The target is UPF0213 protein BN1044_00962, from bacteria.

Target sequence: MTTEPHETHWHLYLIRTASGALYTGVTTDVERRYQQHQRGTGAKALRGKGPLQLAFSCIVGERGQALRLEYRIKQLNKAQKEKLVTENPEMLEEWFEKV

Starting nanobody, numbered sequentially along the chain: EVQLLESGGGLVQPGGSLRLSCAASGRAISEYAMAWFRQAPGKERELVSEILLDGDIYYADSVKGRFTISRDNSKNTLYLQMNSLKPEDTAVYYCNAVGVYGGILYEYWGQGTLVTVSS

Predicted structure:
Amino acid sequence: MTTEPHETHWHLYLIRTASGALYTGVTTDVERRYQQHQRGTGAKALRGKGPLQLAFSCIVGERGQALRLEYRIKQLNKAQKEKLVTENPEMLEEWFEKV
Amino acid sequence: EVQLLESGGGLVQPGGSLRLSCAASGRAISEYAMAWFRQAPGKERELVSEILLDGDIYYADSVKGRFTISRDNSKNTLYLQMNSLKPEDTAVYYCNAVGVYGGILYEYWGQGTLVTVSS
Repeated sequence: MTTEPHETHWHLYLIRTASGALYTGVTTDVERRYQQHQRGTGAKALRGKGPLQLAFSCIVGERGQALRLEYRIKQLNKAQKEKLVTENPEMLEEWFEKV
Repeated sequence: EVQLLESGGGLVQPGGSLRLSCAASGRAISEYAMAWFRQAPGKERELVSEILLDGDIYYADSVKGRFTISRDNSKNTLYLQMNSLKPEDTAVYYCNAVGVYGGILYEYWGQGTLVTVSS
């Protein structure tokens, strides 16, 4: 039989727009979602904002945790999001202990 | 504060189709990650499909290519179009909404609608 259903892991990612703004999202497949955003078939907020760049991504675990982390990242100001991109942590929870 | 009411279940032959609806009241479904779960007799509840606030969609491998999740924000309703149904799709199907407010995760469930796929 195939892999168990819950082996799918959620990722948190940041996309940089042409203006330099950072968009926060979560998904089960970062490359697919990034390409959707690039083609204009993704989030409405990103349409017409290209060229887009994938600035950060990391695995964050299960659905509920991903949604909670997305909320927390969206509360950060621009400077804090830029610091996240620069530091590029492997474990987002540990990064939050410093902010 | 969100109430979810599923409908559209029933008895259908293998290969048939059904469309499930989940009417929401209280708050707009555009504010939530919306999902369909199912639970077959004797099994754990499993995620079938999910549509996130920004429109990203997930399907379980067992239903990819056969099921389509959609939402109509103007009718505050979530849908699941189920095609090419198999006996193993027999389950109670549940609508689910998850939102995060003030750092707290809020989760709401419907009461379910039964889908039976049997000849």

All structures and effects on binding described here are computed, and none has been tested by experiment.

What does E50->I + V100->T + L105->I do to the starting nanobody?

Prediction: The variant is a much poorer predicted binder, so the starting design remains the parent sequence. In the parent, binder E50 forms a salt bridge with target R63, while binder V100 and L105 lie against the target helix carrying G64, L67, R68 and Y71. Isoleucine cannot replace the charge of E50, a plausible cost, but the variant has no reliable pose in which to check this.

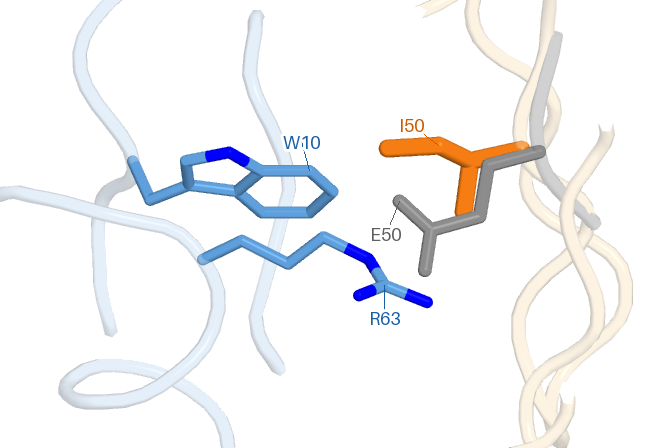
E50->I near target W10 and R63, overlaid on the parent pose, with the old side chain gray, the new one orange and target residues blue. The close-ups each come from a single predicted structure, whose polar contacts are dashed; the text follows the consensus of the predictions, so the two can differ.

How does A35->W + E50->S fare?

Prediction: The modelled interface deteriorates sharply. The variant cannot be placed with confidence. Serine gives up the charge that pairs with target R63, and tryptophan may crowd that same arginine, which binder A35 only grazes.

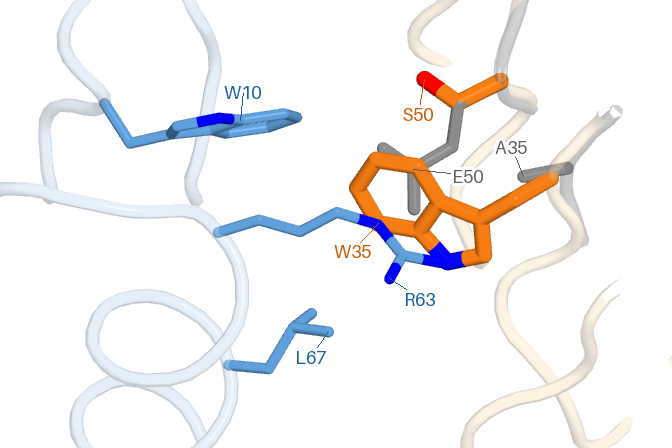
A35->W + E50->S overlaid on the parent pose, with target W10, R63 and L67.

What happens with D56->E + Y101->P + G103->N?

Prediction: This is a poorer predicted binder. Binder D56, in CDR2, hydrogen-bonds to target T27 and forms a salt bridge with target R32. Glutamate keeps the charge but may be too long for the site, while adding a proline and removing a glycine could reshape CDR3. With the pose uncertain, both explanations are tentative.

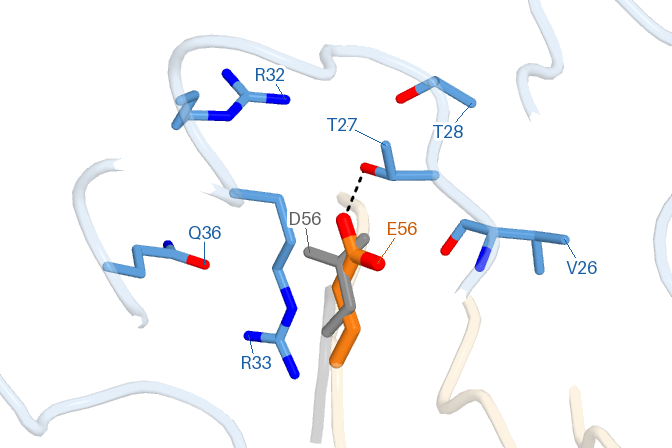
D56->E among target T27, R32, R33 and their neighbours.

What is the effect of L53->S + G99->R + G102->Y?

Prediction: The variant is a better predicted binder and becomes the parent sequence. The contacts do not explain the gain. Binder positions 53 and 99 make no lasting contact before or after, and Y102 keeps the backbone hydrogen bond that glycine makes to target Y71. Binder A33 even loses its packing against target L67.

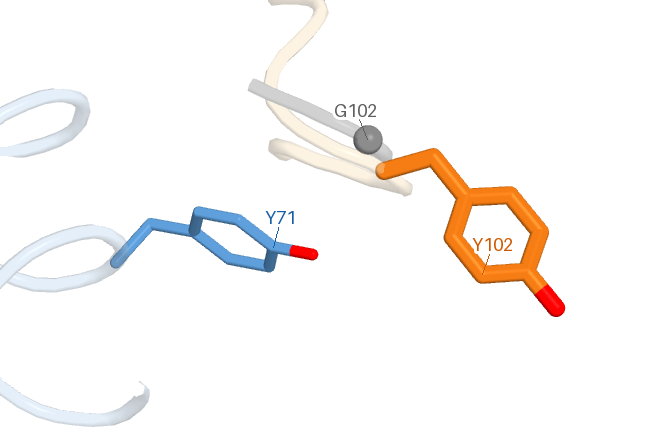
G102->Y beside target Y71.

How does A28->S + E31->D + V98->A compare with this parent?

Prediction: The modelled interface is essentially unchanged in quality, and the parent sequence stays. Neither CDR1 position steadily touches the target, before or after. Shortening binder V98 leaves only a light touch on target R63 and L67. Meanwhile, binder A33 regains target L67 and binder L105 loses target G64.

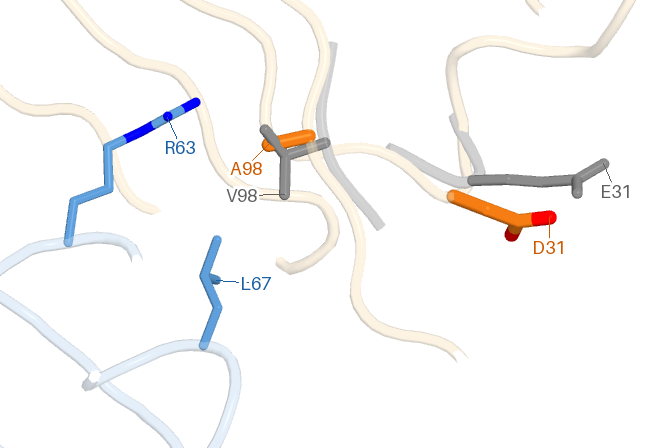
V98->A and E31->D, shown with target R63 and L67.

What comes of D56->S + G103->A + L105->H?

Prediction: A far poorer predicted binder results, with no dependable pose. Serine cannot sustain the salt bridges that binder D56 makes with target R32 and R33 in this parent. Histidine also puts a polar ring where binder L105 rests against target G64 and R68, so either loop could be responsible.

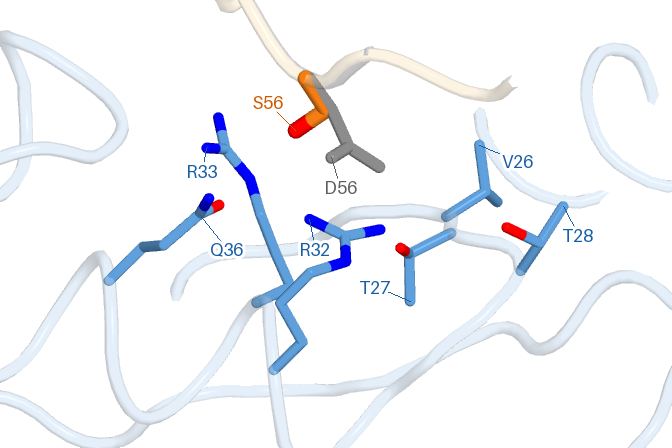
D56->S overlaid on the parent pose, near target T27, R32 and R33.

What about V98->A + Y101->D?

Prediction: The modelled interface improves greatly, and both swaps join the parent sequence. Binder A98 only brushes target L67, where valine packs, and binder L105 shifts from target G64 and R68 onto L67. Binder D101, like the tyrosine it replaces, hardly touches target Y71. Its negative charge may suit this arginine-rich surface, although no new salt bridge appears. V98->A brings no net gain in its earlier combination, which hints at a role for D101, but neither swap is tested alone.

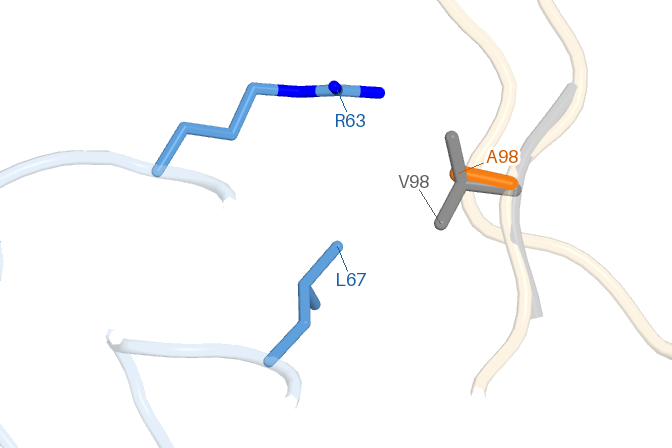
V98->A next to target R63 and L67.

Where does L52->Y + D56->Y + Y58->S lead?

Prediction: It gives a much poorer predicted binder. Binder Y52 keeps the leucine's contacts with target W10 and V26 and adds L67, while binder Y56 hydrogen-bonds to target T27 and T28. However, the salt bridges from position 56 to target R32 and R33 disappear, and binder S58 loses the tyrosine's hydrogen bond to target T8 and its packing on T8 and T28. The new aromatic contacts apparently cannot make up for these losses.

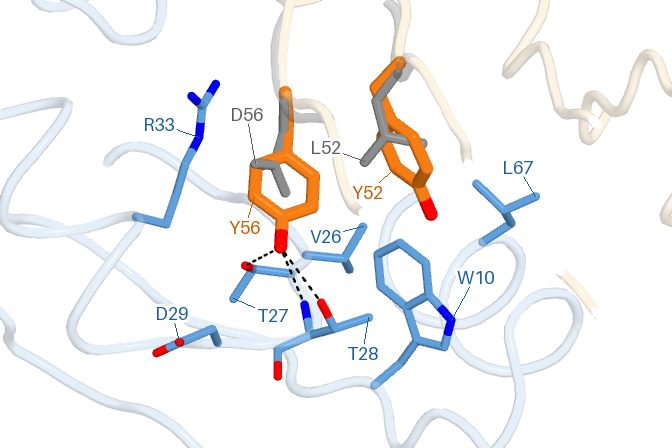
D56->Y and L52->Y, with target W10, V26, T27, T28, R33 and L67.

How does the design respond to G103->S + L105->I?

Prediction: The modelled interface deteriorates. Binder I105 meets target L67 as leucine does, and S103 stays at the fringe of the interface. The hydrogen bond to target Y71 passes from the backbone of binder Y102 to D101. This suggests a small rearrangement of CDR3, but the contacts offer no clear cause.

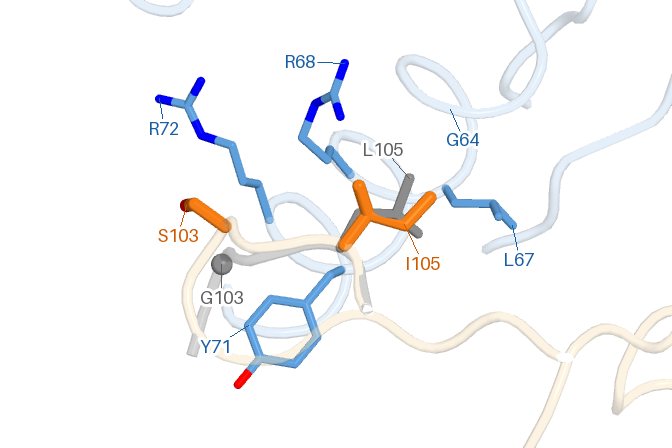
L105->I and G103->S along target G64, L67, R68, Y71 and R72.

What does D56->N + I57->T change?

Prediction: The variant is a far poorer predicted binder. Binder N56 still hydrogen-bonds to target T27 and lies against R33, but it loses the salt bridges to target R32 and R33. Binder T57 gains a backbone hydrogen bond to target R32, while binder L52 slips off target W10. Asparagine is nearly the shape of aspartate, so the result suggests that charge matters here, though the threonine may share the blame.

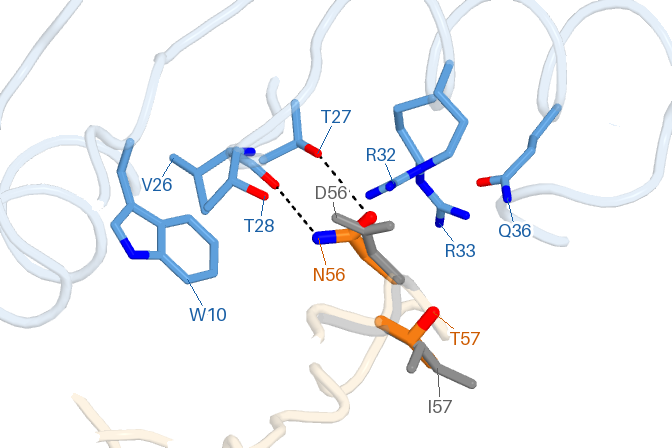
D56->N + I57->T near target W10, V26, T27, R32 and R33.

What follows from G55->T + D56->L + Y102->F?

Prediction: The modelled interface deteriorates severely, and no convincing pose emerges. Leucine offers neither the charge nor the side-chain hydrogen bonding that binder D56 presents to target T27, R32 and R33. Replacing binder G55 may also strain the CDR2 turn. Phenylalanine could in principle keep the bond to target Y71, which uses the backbone of position 102.

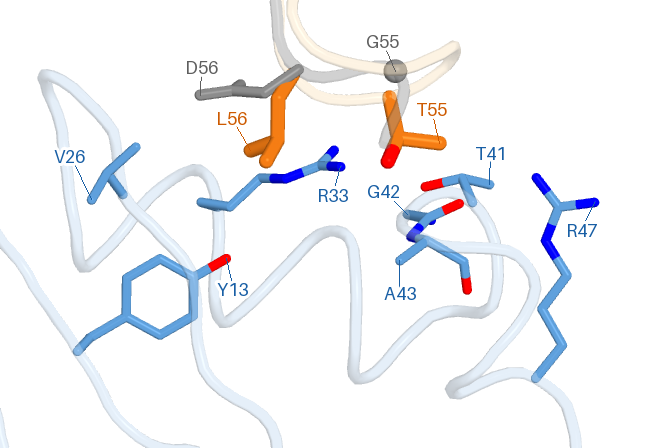
D56->L and G55->T overlaid on the parent pose, with target Y13, V26, R33 and A43.

How does I57->T + E107->I turn out?

Prediction: This variant is a much poorer predicted binder. Binder E107 forms a salt bridge with target R63, whereas isoleucine makes no stable contact. Binder F37 also loses target R63, and binder L105 loses target L67. Disturbing the residues around the arginine is a plausible cause. Yet binder T57, which again gains a backbone bond to target R32, has now appeared in two poor variants and cannot be cleared.

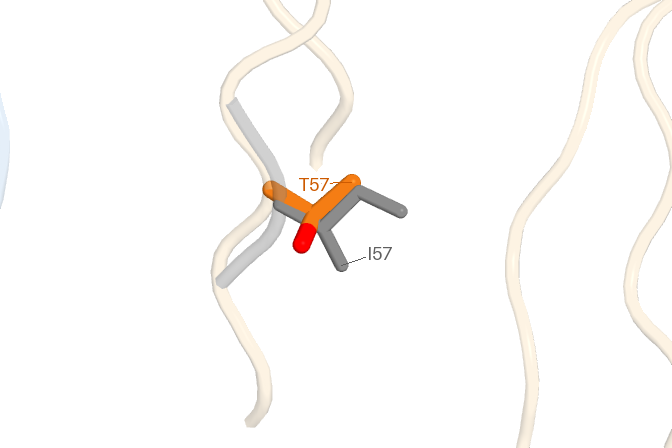
I57->T, with no target residue near enough to be drawn.

What is expected of A33->P + L52->Q + L105->V?

Prediction: The modelled interface deteriorates markedly. Binder P33 gains packing against target L67, and binder V105 keeps that contact while adding target G64. Binder Q52, however, only skims target W10 and V26, where leucine packs. A polar amide is probably a poor match for that hydrophobic patch.

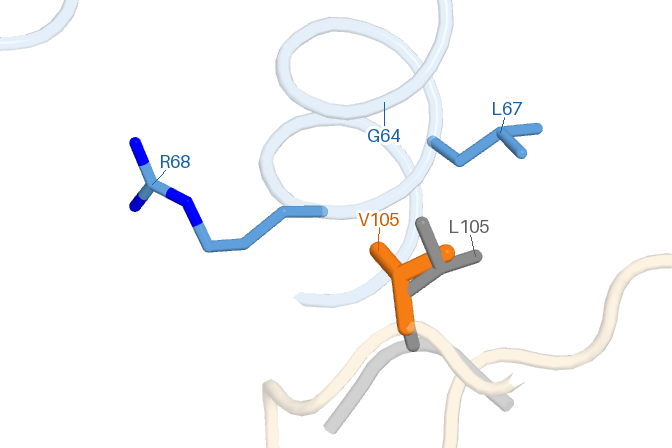
L105->V beside target G64, L67 and R68.

What happens when N96->I + Y102->L + L105->G is introduced?

Prediction: The nanobody becomes a far poorer predicted binder, and its placement is uncertain. An isoleucine side chain cannot reproduce the hydrogen bond from binder N96 to target R63, and glycine removes the side chain that covers target L67. Both losses could contribute, as could the swap at position 102.

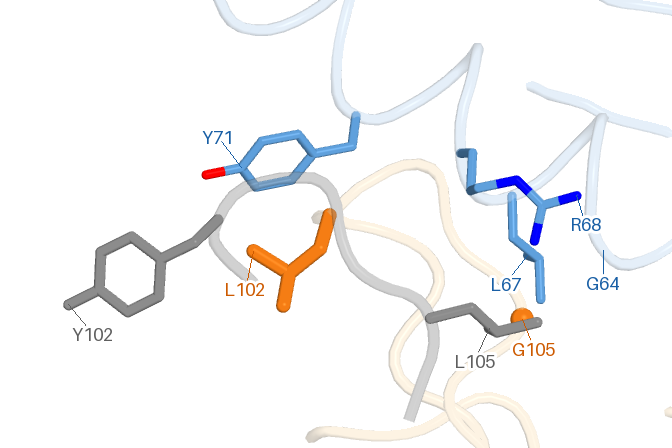
L105->G and Y102->L overlaid on the parent pose, with target G64, L67, R68 and Y71.

How does A98->V + R99->A + Y102->G perform?

Prediction: It is a poorer predicted binder. The restored binder V98 packs against target R63 and L67, and binder L105 moves off L67, back to target G64 and R68. Binder G102 keeps the backbone bond to target Y71, and position 99 still makes no steady contact. Alanine at 98 may leave room for L105 to settle, but the other two swaps could matter through loop shape.

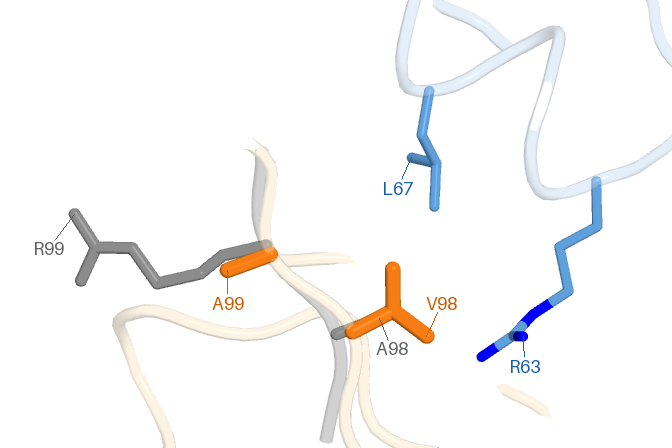
A98->V and R99->A, shown with target R63 and L67.

What results from D56->R + Y58->T + L105->N?

Prediction: The modelled interface deteriorates greatly, leaving no trustworthy pose. Arginine brings a positive charge to a site facing target R32 and R33, where repulsion is likely. The other swaps remove the ring that rests on target T8 and T28 and put a polar group opposite target L67.

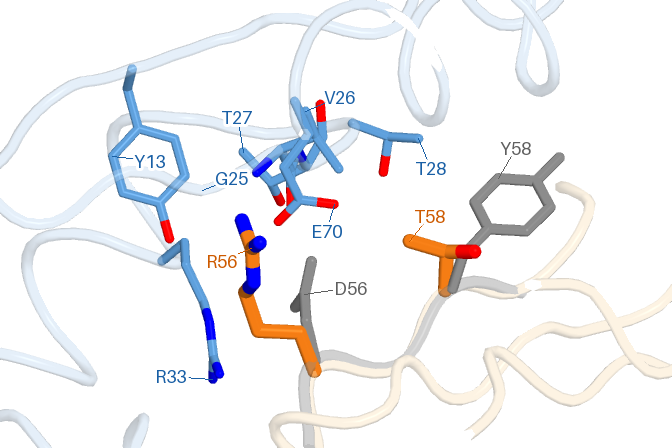
D56->R and Y58->T overlaid on the parent pose, near target V26, T27, T28 and R33.

What does L52->I + D54->Y do?

Prediction: The pair makes a much poorer predicted binder. Binder I52 preserves the packing against target W10 and V26. Binder D54 hydrogen-bonds to target Y23 and holds target R33 through a salt bridge and a backbone hydrogen bond. Tyrosine loses all of these and merely grazes target K74, which makes position 54 the likelier source of the damage.

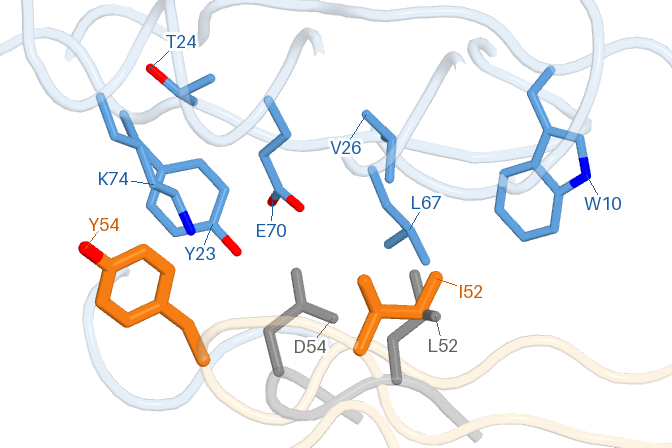
D54->Y and L52->I, with target W10, Y23, V26 and K74.

How does L52->M + D54->H + A98->D compare with the parent sequence?

Prediction: The modelled interface deteriorates steeply, and the variant cannot be positioned reliably. Histidine lacks the negative charge that binder D54 offers target R33, and aspartate at 98 may bury a charge beside target L67. Methionine keeps position 52 hydrophobic, but its fit is unknown.

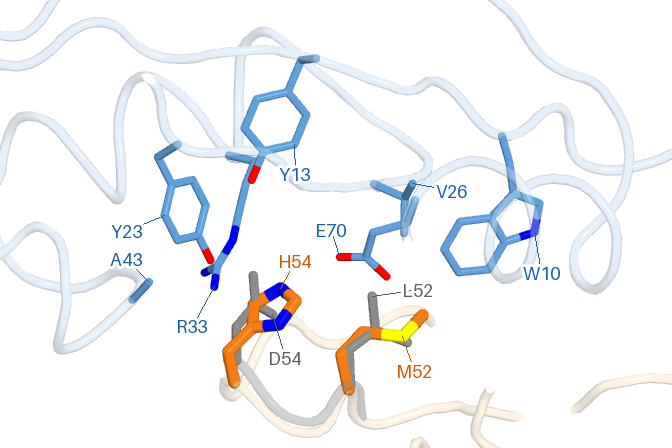
D54->H and L52->M overlaid on the parent pose, with target W10, Y23, V26 and R33.

What is the outcome of D54->Y + D56->Y + A98->E?

Prediction: This is a far poorer predicted binder, without a well-defined pose. Both CDR2 aspartates that pair with target R33 give way to bulky neutral rings, probably undoing that polar network. Glutamate at 98 also adds bulk and charge near target L67.

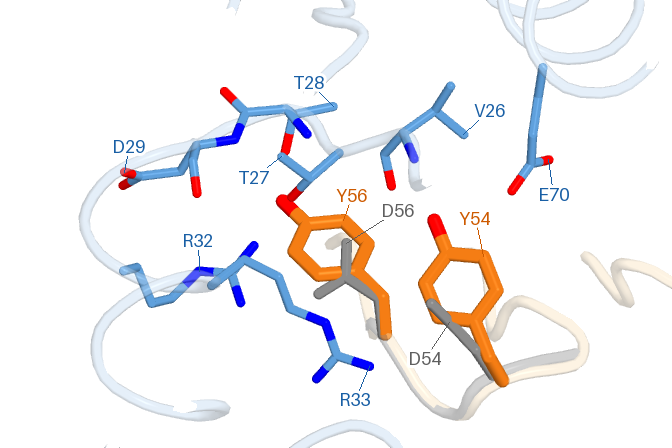
D56->Y and D54->Y overlaid on the parent pose, near target T27, R32 and R33.

Which design comes out best overall?

It carries L53->S + V98->A + G99->R + Y101->D + G102->Y. It is a much better predicted binder than the starting nanobody, and its interface is modelled with confidence.

Final sequence: EVQLLESGGGLVQPGGSLRLSCAASGRAISEYAMAWFRQAPGKERELVSEILSDGDIYYADSVKGRFTISRDNSKNTLYLQMNSLKPEDTAVYYCNAARVDYGILYEYWGQGTLVTVSS

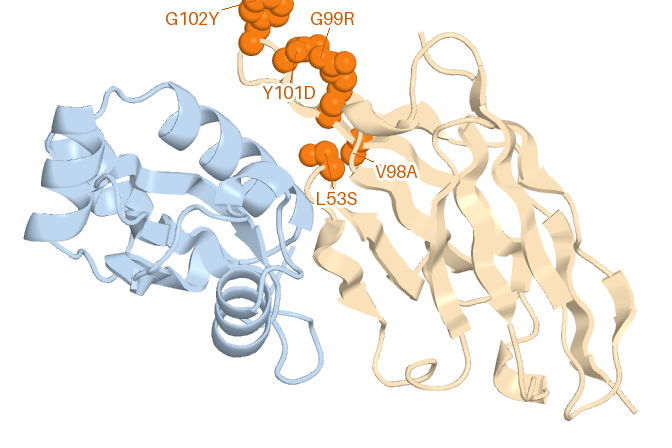
The whole final complex, with the target pale blue, the binder pale orange and the side chains that differ from the start as orange spheres.

What does this target want from a binder?

The predictions favor acidic side chains facing the target's arginines. Binder D54 engages target Y23 and R33, and binder D56 engages target T27, R32 and R33. Every variant that replaces either aspartate fares worse, even with glutamate or asparagine at 56. Target R63 is held by salt bridges from binder E50 and E107, a hydrogen bond from N96 and packing from framework residue F37.

Around these charges, the models favor hydrophobic packing: binder L52 on target W10 and V26, binder Y58 on target T8 and T28, and binder V100 and L105 on the target helix around L67. The favored CDR3 combines a small A98 with R99, D101 and Y102, whose backbone bonds to target Y71. The predicted gains come from swaps at the margins of the interface that leave its salt bridges intact.

The predictions argue against removing or reversing the interface's negative charges, trading them for aromatic bulk, or making binder positions 52 and 105 polar. Because every variant combines swaps, these preferences for single positions remain inferences.